Target, a Lactococcin 972 family bacteriocin from bacteria (possibly one domain of it): MNKFKRFGVSILSLGLVLALNPVTTFAAEPETSVVTSESNAVGGWSEEDGYFVNPQAYSKAMEDGTTYASPKHTGKAEERTHNGTSQKRAHGWTTWVGKYHYTRARMEDWGAILTDSGRQWGTDGTEAISPWWSFNGDTLGSARTYYGS
Starting binder, a 70-residue minibinder: NNDSDFAGLTLEERRRRQAESRKVFKIVKKYAAALRAGDLVTAAKYFEEVMGHIKDKPYYLQPFVNYVAQ

All structures and binding outcomes here were computed with a structure prediction model that scored the interface; nothing was measured.

The site on the target was built from strands and loops, with one helical residue, Phe7. Its exposed aromatic features were Trp110 and Phe135. Around them lay acidic residues (Glu47, Glu48, Asp49, Asp109, Asp138), while Lys88 and Arg144 supplied positive charge. The target's N-terminal stretch was largely nonpolar.

In the starting model, helix 1 of the binder ran along much of this surface. Its Val24, Phe25 and Val28 packed on the target's Trp110, and its Ser21 hydrogen-bonded to the same residue. Leu11 and Arg14 lay against Phe135. Arg17, Arg22 and Lys29 formed salt bridges with Asp138, Glu47 and Asp49. From helix 3, Tyr60, Pro63 and Tyr67 also packed on Trp110. Phe47, on helix 2, reached the target's Ile11 and Leu14. This design was the first baseline.

Trial 1 was Y60Q, on helix 3. Tyr60 packed its aromatic ring on the target's Trp110; Gln offered a flexible, polar side chain instead. Binding of this binder to the target, given Y60Q, was predicted to drop, and the baseline stayed as it was. The model no longer placed the binder with confidence, so no new contacts could be read. The likely reason was the loss of an aromatic, mostly nonpolar surface against Trp110.

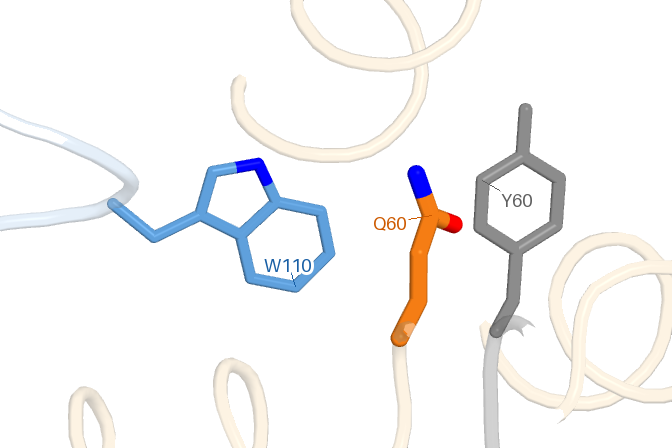
Close-up of Y60Q, with the old side chain in gray, the new one in orange and the target's Trp110 in blue. Dashes in these pictures mark polar contacts in a single prediction; some don't hold up in repeat predictions, and the text doesn't count them.

Trial 2 was Y67V, further along helix 3. Tyr67 also packed on the target's Trp110, and Val was smaller and had no ring. Y67V was predicted to render the binder less potent at binding the target than the baseline, which was kept. The placement again became too uncertain to interpret. Val probably covered too little of the surface that Tyr had covered.

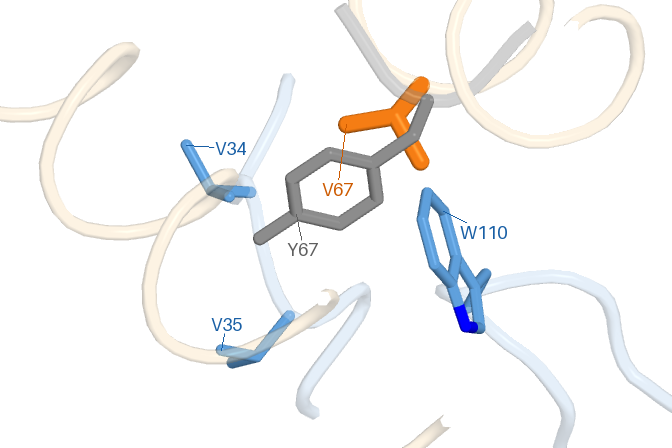
Close-up of Y67V, with the target's Val34, Val35 and Trp110 drawn.

Trial 3 was F25V, on helix 1. Phe25 packed on the target's Trp110 from the helix 1 side; Val kept the nonpolar character but gave up the ring and much of the size. The prediction made F25V a downgrade to binding, and the baseline was unchanged. No dependable pose emerged. Since Val is itself nonpolar, the missing bulk or aromaticity was the more likely cause.

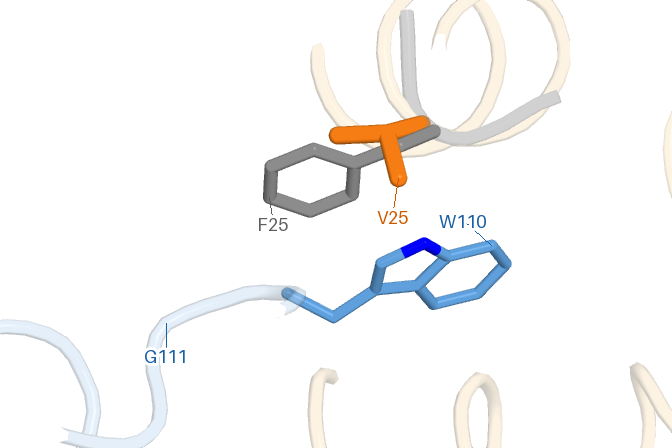
Close-up of F25V, with the variant laid onto the earlier design's pose and the target's Trp110 and Gly111 drawn.

Trial 4 joined two swaps, E48R + V68I. Glu48, on helix 2, had no steady contact with the target. Val68, on helix 3, packed on the target's Leu18, and Ile was a slightly larger side chain of the same nonpolar kind. For the E48R + V68I variant, binding to the target probably persisted unchanged, according to the prediction, and the baseline was retained. The pose shifted: Arg48 still found no steady partner, and Ile68 made only slight contact with the target's Leu20. A level result for the pair could not show whether each swap was neutral or whether two small effects cancelled.

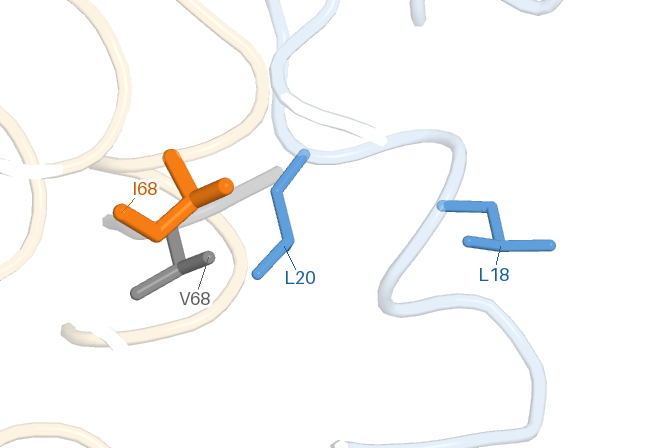
Close-up of V68I from the paired variant, with the target's Leu18 and Leu20 drawn.

Trial 5 returned to position 25 with F25M. The baseline still had Phe25 packed on the target's Trp110. Met was long, flexible and nonpolar, closer to Phe in size than Val was. Binding to the target under F25M was predicted to be impaired, and the baseline stood. Confidence in the pose was lost here too. With both Val and Met falling short, the aromatic ring itself seemed to matter at this position, beyond simple greasiness.

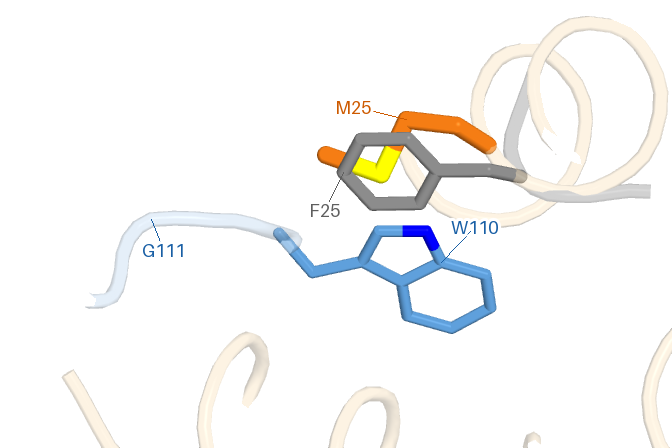
Close-up of F25M, with the target's Trp110 and Gly111 drawn.

Trial 6 was A69F, near the end of helix 3. Ala69 made only marginal contact with the target's Leu18 and Thr25; Phe added a large nonpolar ring. Binding of this binder to the target, given A69F, was predicted to stay level, so the baseline did not move. In the shifted pose Phe69 packed on the target's Leu16, while the binder's Tyr67 lost its packing on Trp110. The new contact may have been offset by the lost one.

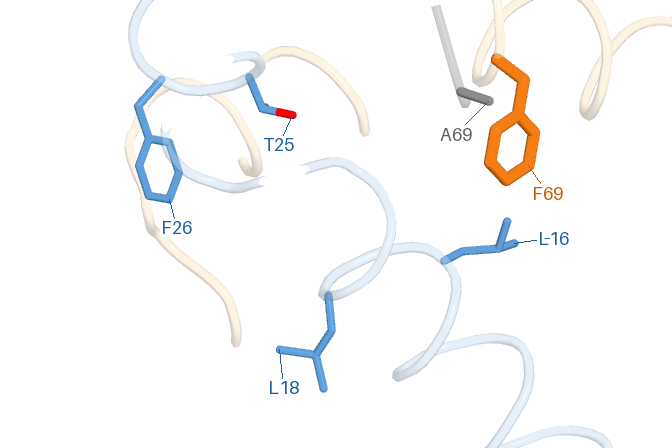
Close-up of A69F, with the target's Leu16, Leu18, Thr25 and Phe26 drawn.

Trial 7 was E48V, on helix 2. Glu48 had no steady target contact, and the swap replaced its negative charge with a small nonpolar side chain. E48V was predicted to render the binder equally potent at binding the target, relative to the baseline, which was kept. Val48 gained no steady contact either. The pose shifted and Tyr67 again lost its packing on Trp110, yet the prediction stayed level; the contacts did not explain why.

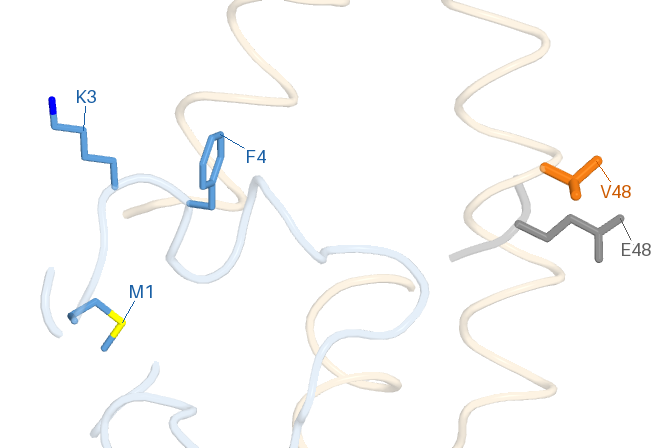
Close-up of E48V, with the target's Met1, Lys3 and Phe4 drawn.

Trial 8 was F47Y, also on helix 2. Phe47 packed on the target's Ile11 and Leu14, and Tyr kept the ring while adding a polar hydroxyl. The prediction made F47Y a neutral edit for binding, and the baseline remained. The pose moved and Tyr47 held no steady contact with the target. Direct packing on Ile11 and Leu14 therefore did not appear essential to the predicted binding.

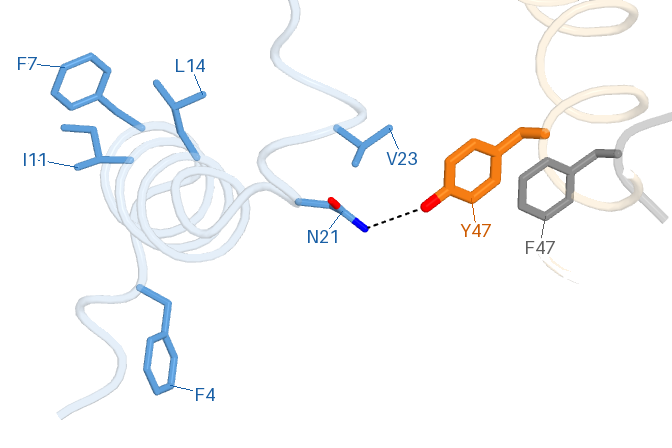
Close-up of F47Y, with the target's Phe4, Phe7, Ile11, Leu14, Asn21 and Val23 drawn.

Trial 9 was Y31R, on helix 1. Tyr31 only grazed the target's Leu14 and Gly15; Arg brought a positive charge and a long, flexible chain. For the Y31R variant, binding to the target probably persisted unchanged, by the model's estimate, and the baseline was not replaced. The pose shifted and Arg31 made no steady contact. With so little contact at the start, there was probably little to lose.

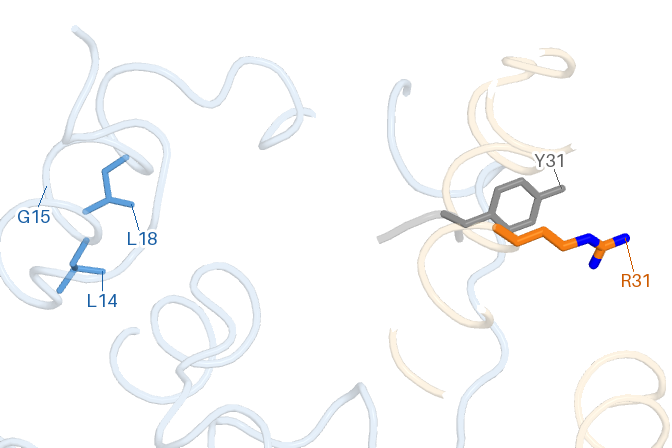
Close-up of Y31R, with the target's Leu14, Gly15 and Leu18 drawn.

Trial 10 went back to position 47 with F47H. In the baseline, Phe47 still packed on the target's Ile11 and Leu14. His was also aromatic, but smaller and considerably more polar. Binding to the target under F47H was predicted to be badly impaired, a large fall, and the baseline was retained. No reliable placement survived. Because Tyr had been tolerated here, the problem was probably the greater polarity of His in largely nonpolar surroundings, rather than the loss of one particular target contact.

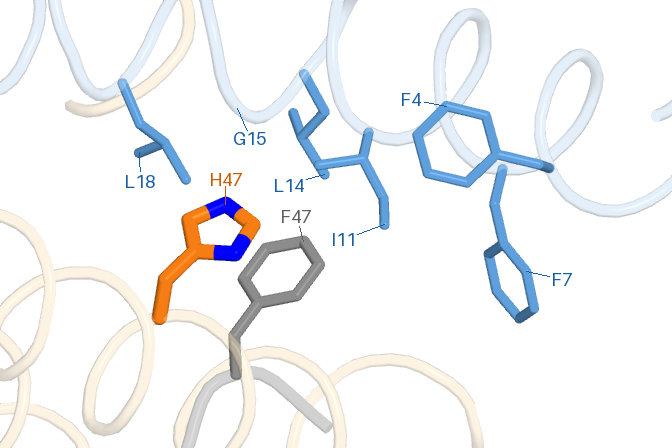
Close-up of F47H, with the target's Phe4, Phe7, Ile11, Leu14, Gly15 and Leu18 drawn.

Trial 11 was P63K, on helix 3. Pro63 packed on the target's Trp110, with the acidic Asp109 next to it in the sequence. Lys was longer and positively charged. Binding of this binder to the target, given P63K, was predicted to rise, and P63K was carried forward into the baseline. In a shifted pose, Lys63 packed on both Asp109 and Trp110 and formed a salt bridge with Asp109. The added pairing of opposite charges, with the Trp110 contact kept, was the likely reason.

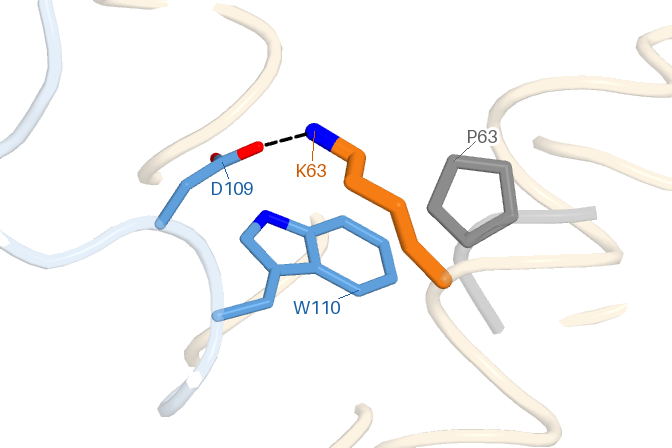
Close-up of P63K, with the target's Asp109 and Trp110 drawn.

Trial 12 was V24F, on helix 1, made in the design carrying Lys63. Val24 packed on the target's Trp110; Phe was a larger, aromatic side chain. V24F was predicted to render the binder more potent at binding the target than the baseline, and it was carried forward beside P63K. Phe24 still packed on Trp110. Elsewhere in the shifted pose, the binder's Arg17 made a salt bridge with Asp138, while Lys63 lost its packing on Asp109 but kept the salt bridge. A broader aromatic surface against Trp110 probably helped.

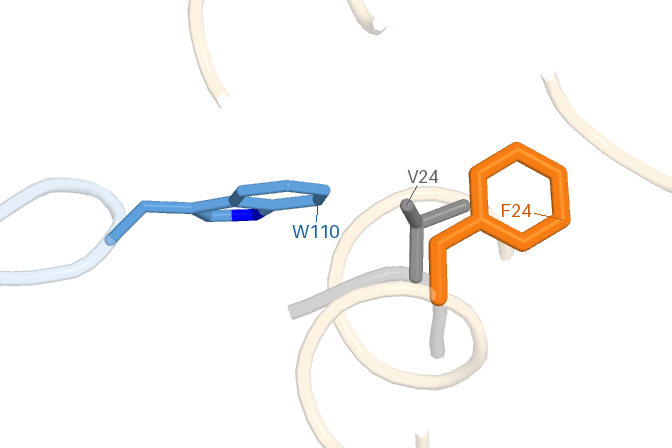
Close-up of V24F, with the target's Trp110 drawn.

Trial 13 was K63N, testing the position that now held Lys. Lys63 was salt-bridged to the target's Asp109 and packed on Trp110; Asn was shorter, polar and uncharged. The prediction made K63N a severe downgrade to binding, and the baseline kept its Lys. The pose could no longer be trusted. Asn could not supply the positive charge facing Asp109, which was the likeliest reason for the fall.

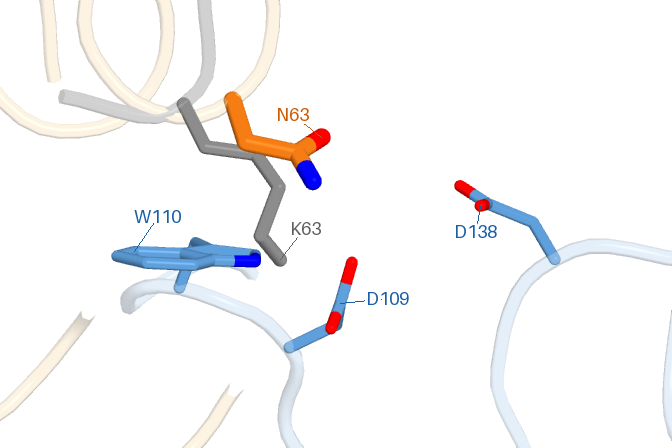
Close-up of K63N, with the target's Asp109, Trp110 and Asp138 drawn.

Trial 14 was R22F, on helix 1. Arg22 packed on the target's Glu47 and Glu48 and formed a salt bridge with Glu47, but it also sat close to the like-charged Lys88. Phe removed the charge and added a ring. For the R22F variant, binding to the target probably improved, the model indicated, and the swap joined the baseline. Phe22 packed on Glu47, Glu48 and Ser142. In the shifted pose, the binder's Gln18 hydrogen-bonded to Lys88, Lys26 packed on Glu48, and Phe6 exchanged contacts with Asn136 and Gly137 for one with Gly84. Relief from the repulsion near Lys88 may have outweighed the lost salt bridge.

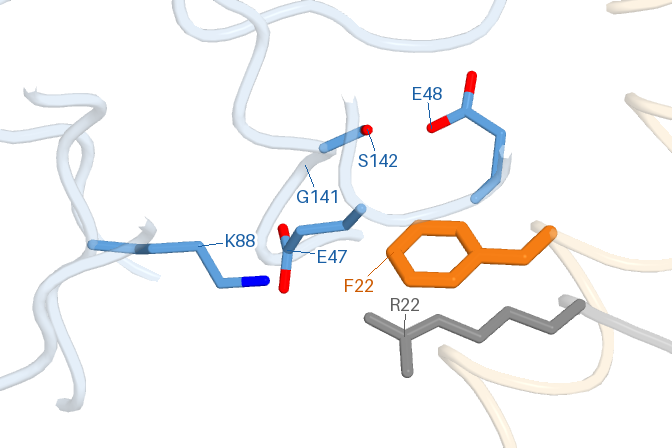
Close-up of R22F, with the target's Glu47, Glu48, Lys88, Gly141 and Ser142 drawn.

Trial 15 joined L9E + G52P. Leu9, in the loop before helix 1, packed on the target's Phe135; Glu was negatively charged. Gly52, on helix 2, had no steady target contact, and Pro was a more rigid residue. Binding to the target under L9E + G52P was predicted to be impaired, so neither swap was kept. Glu9 lost the Phe135 contact and Pro52 gained none. Arg17 and Gln18 packed on Leu140, and Gln18's side chain bonded to the backbone of Gly141, but Ser21 lost its hydrogen bonds to Trp110 and Phe6 left Gly84. A charged group suits a Phe ring less well than Leu does, which may have contributed, though the pair could not be separated.

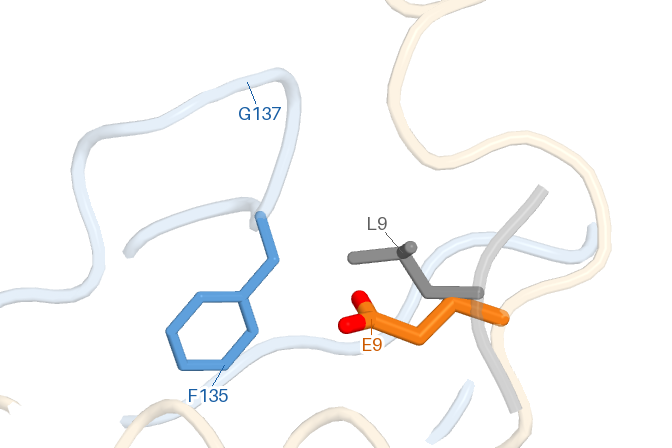
Close-up of L9E from the paired variant, with the target's Phe135 and Gly137 drawn.

Trial 16 was D3S, in the binder's N-terminal loop. Asp3 had no steady contact with the target, and Ser was smaller and uncharged. Binding of this binder to the target, given D3S, was predicted to stay level, and the baseline was unchanged. Ser3 made no steady contact either, and Phe6 lost its packing on Gly84 as the pose shifted. Position 3 was probably too detached from the interface for its charge to matter much.

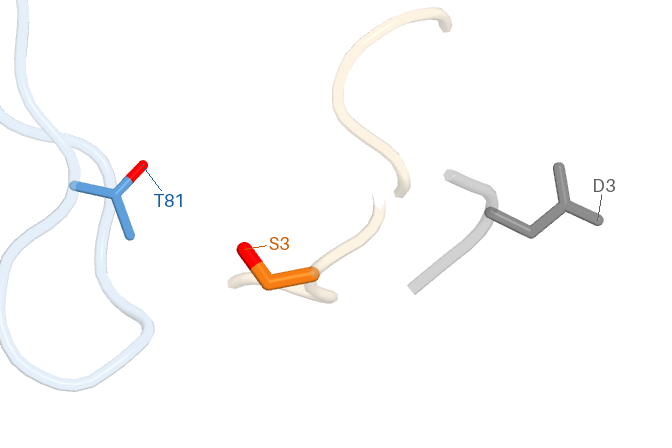
Close-up of D3S, with the old binder laid onto the new pose and the target's Thr81 drawn.

Trial 17 joined Y59N + F64M, both on helix 3. Tyr59 packed on the target's Asp138, whereas Phe64 only brushed Trp110. Asn was smaller and polar; Met was flexible and nonpolar. Y59N + F64M was predicted to render the binder more potent at binding the target than the baseline, and both swaps were carried forward. Asn59 made only faint contact with Asp138, and Met64 still just brushed Trp110. Lys63, however, regained packing on Asp109 and added a salt bridge with Asp138, while the backbone hydrogen bond from Ser21 to Trp110 was lost. The smaller Asn may have left Asp138 more available to Lys63, but the pair was never split, so neither swap could be credited alone.

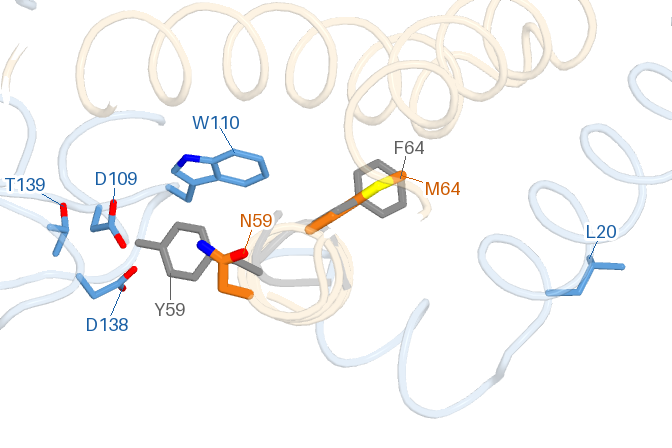
Close-up of Y59N + F64M, with the target's Leu20, Asp109, Trp110, Asp138 and Thr139 drawn.

That last variant was the overall best. It carried P63K, V24F, R22F, Y59N and F64M, and its predicted binding was far better than the starting design's, with a confidently modelled interface.

Best design: NNDSDFAGLTLEERRRRQAESFKFFKIVKKYAAALRAGDLVTAAKYFEEVMGHIKDKPNYLQKMVNYVAQ

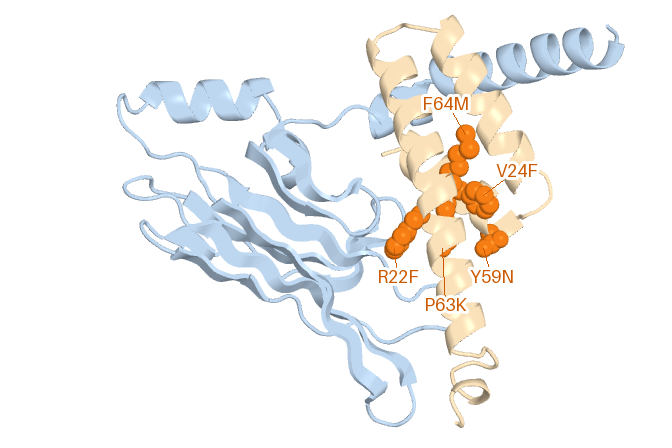
The whole final complex, with the target in pale blue, the binder in pale orange and the side chains that differ from the start shown as orange spheres.

Taken together, the predictions favor a binder that surrounds the target's Trp110 with aromatic side chains. Position 25 wants Phe, since neither Val nor Met sufficed. Position 24 also favors Phe over Val, and position 60 favors Tyr over Gln. Tyr is preferred to Val at position 67, although its exact contact seems flexible: it packed on Gly111 in the final model, and losing its Trp110 contact did not always lower the prediction.

Beside that aromatic patch, position 63 wants a positive charge. Lys pairs with the target's Asp109 and, in the final model, Asp138 as well; the starting Pro was weaker, and replacing Lys with Asn was severely unfavorable. At position 22, near Glu47, Glu48 and Lys88, Phe is favored over Arg, so a salt bridge is not automatically the best choice where a like charge sits nearby.

Leu9 against Phe135 is worth keeping, though the evidence against Glu there is clouded by the accompanying G52P. Position 47 accepts Phe or Tyr, but His is best avoided. The gain from Asn59 and Met64 belongs to the pair until they are tested separately. Swaps at positions 3, 31, 48 and 69 left the prediction level, making them less promising places to seek improvement, at least with the side chains tried. The main things to avoid are trading the aromatics around Trp110 for smaller or polar side chains, and removing the positive charge that faces Asp109.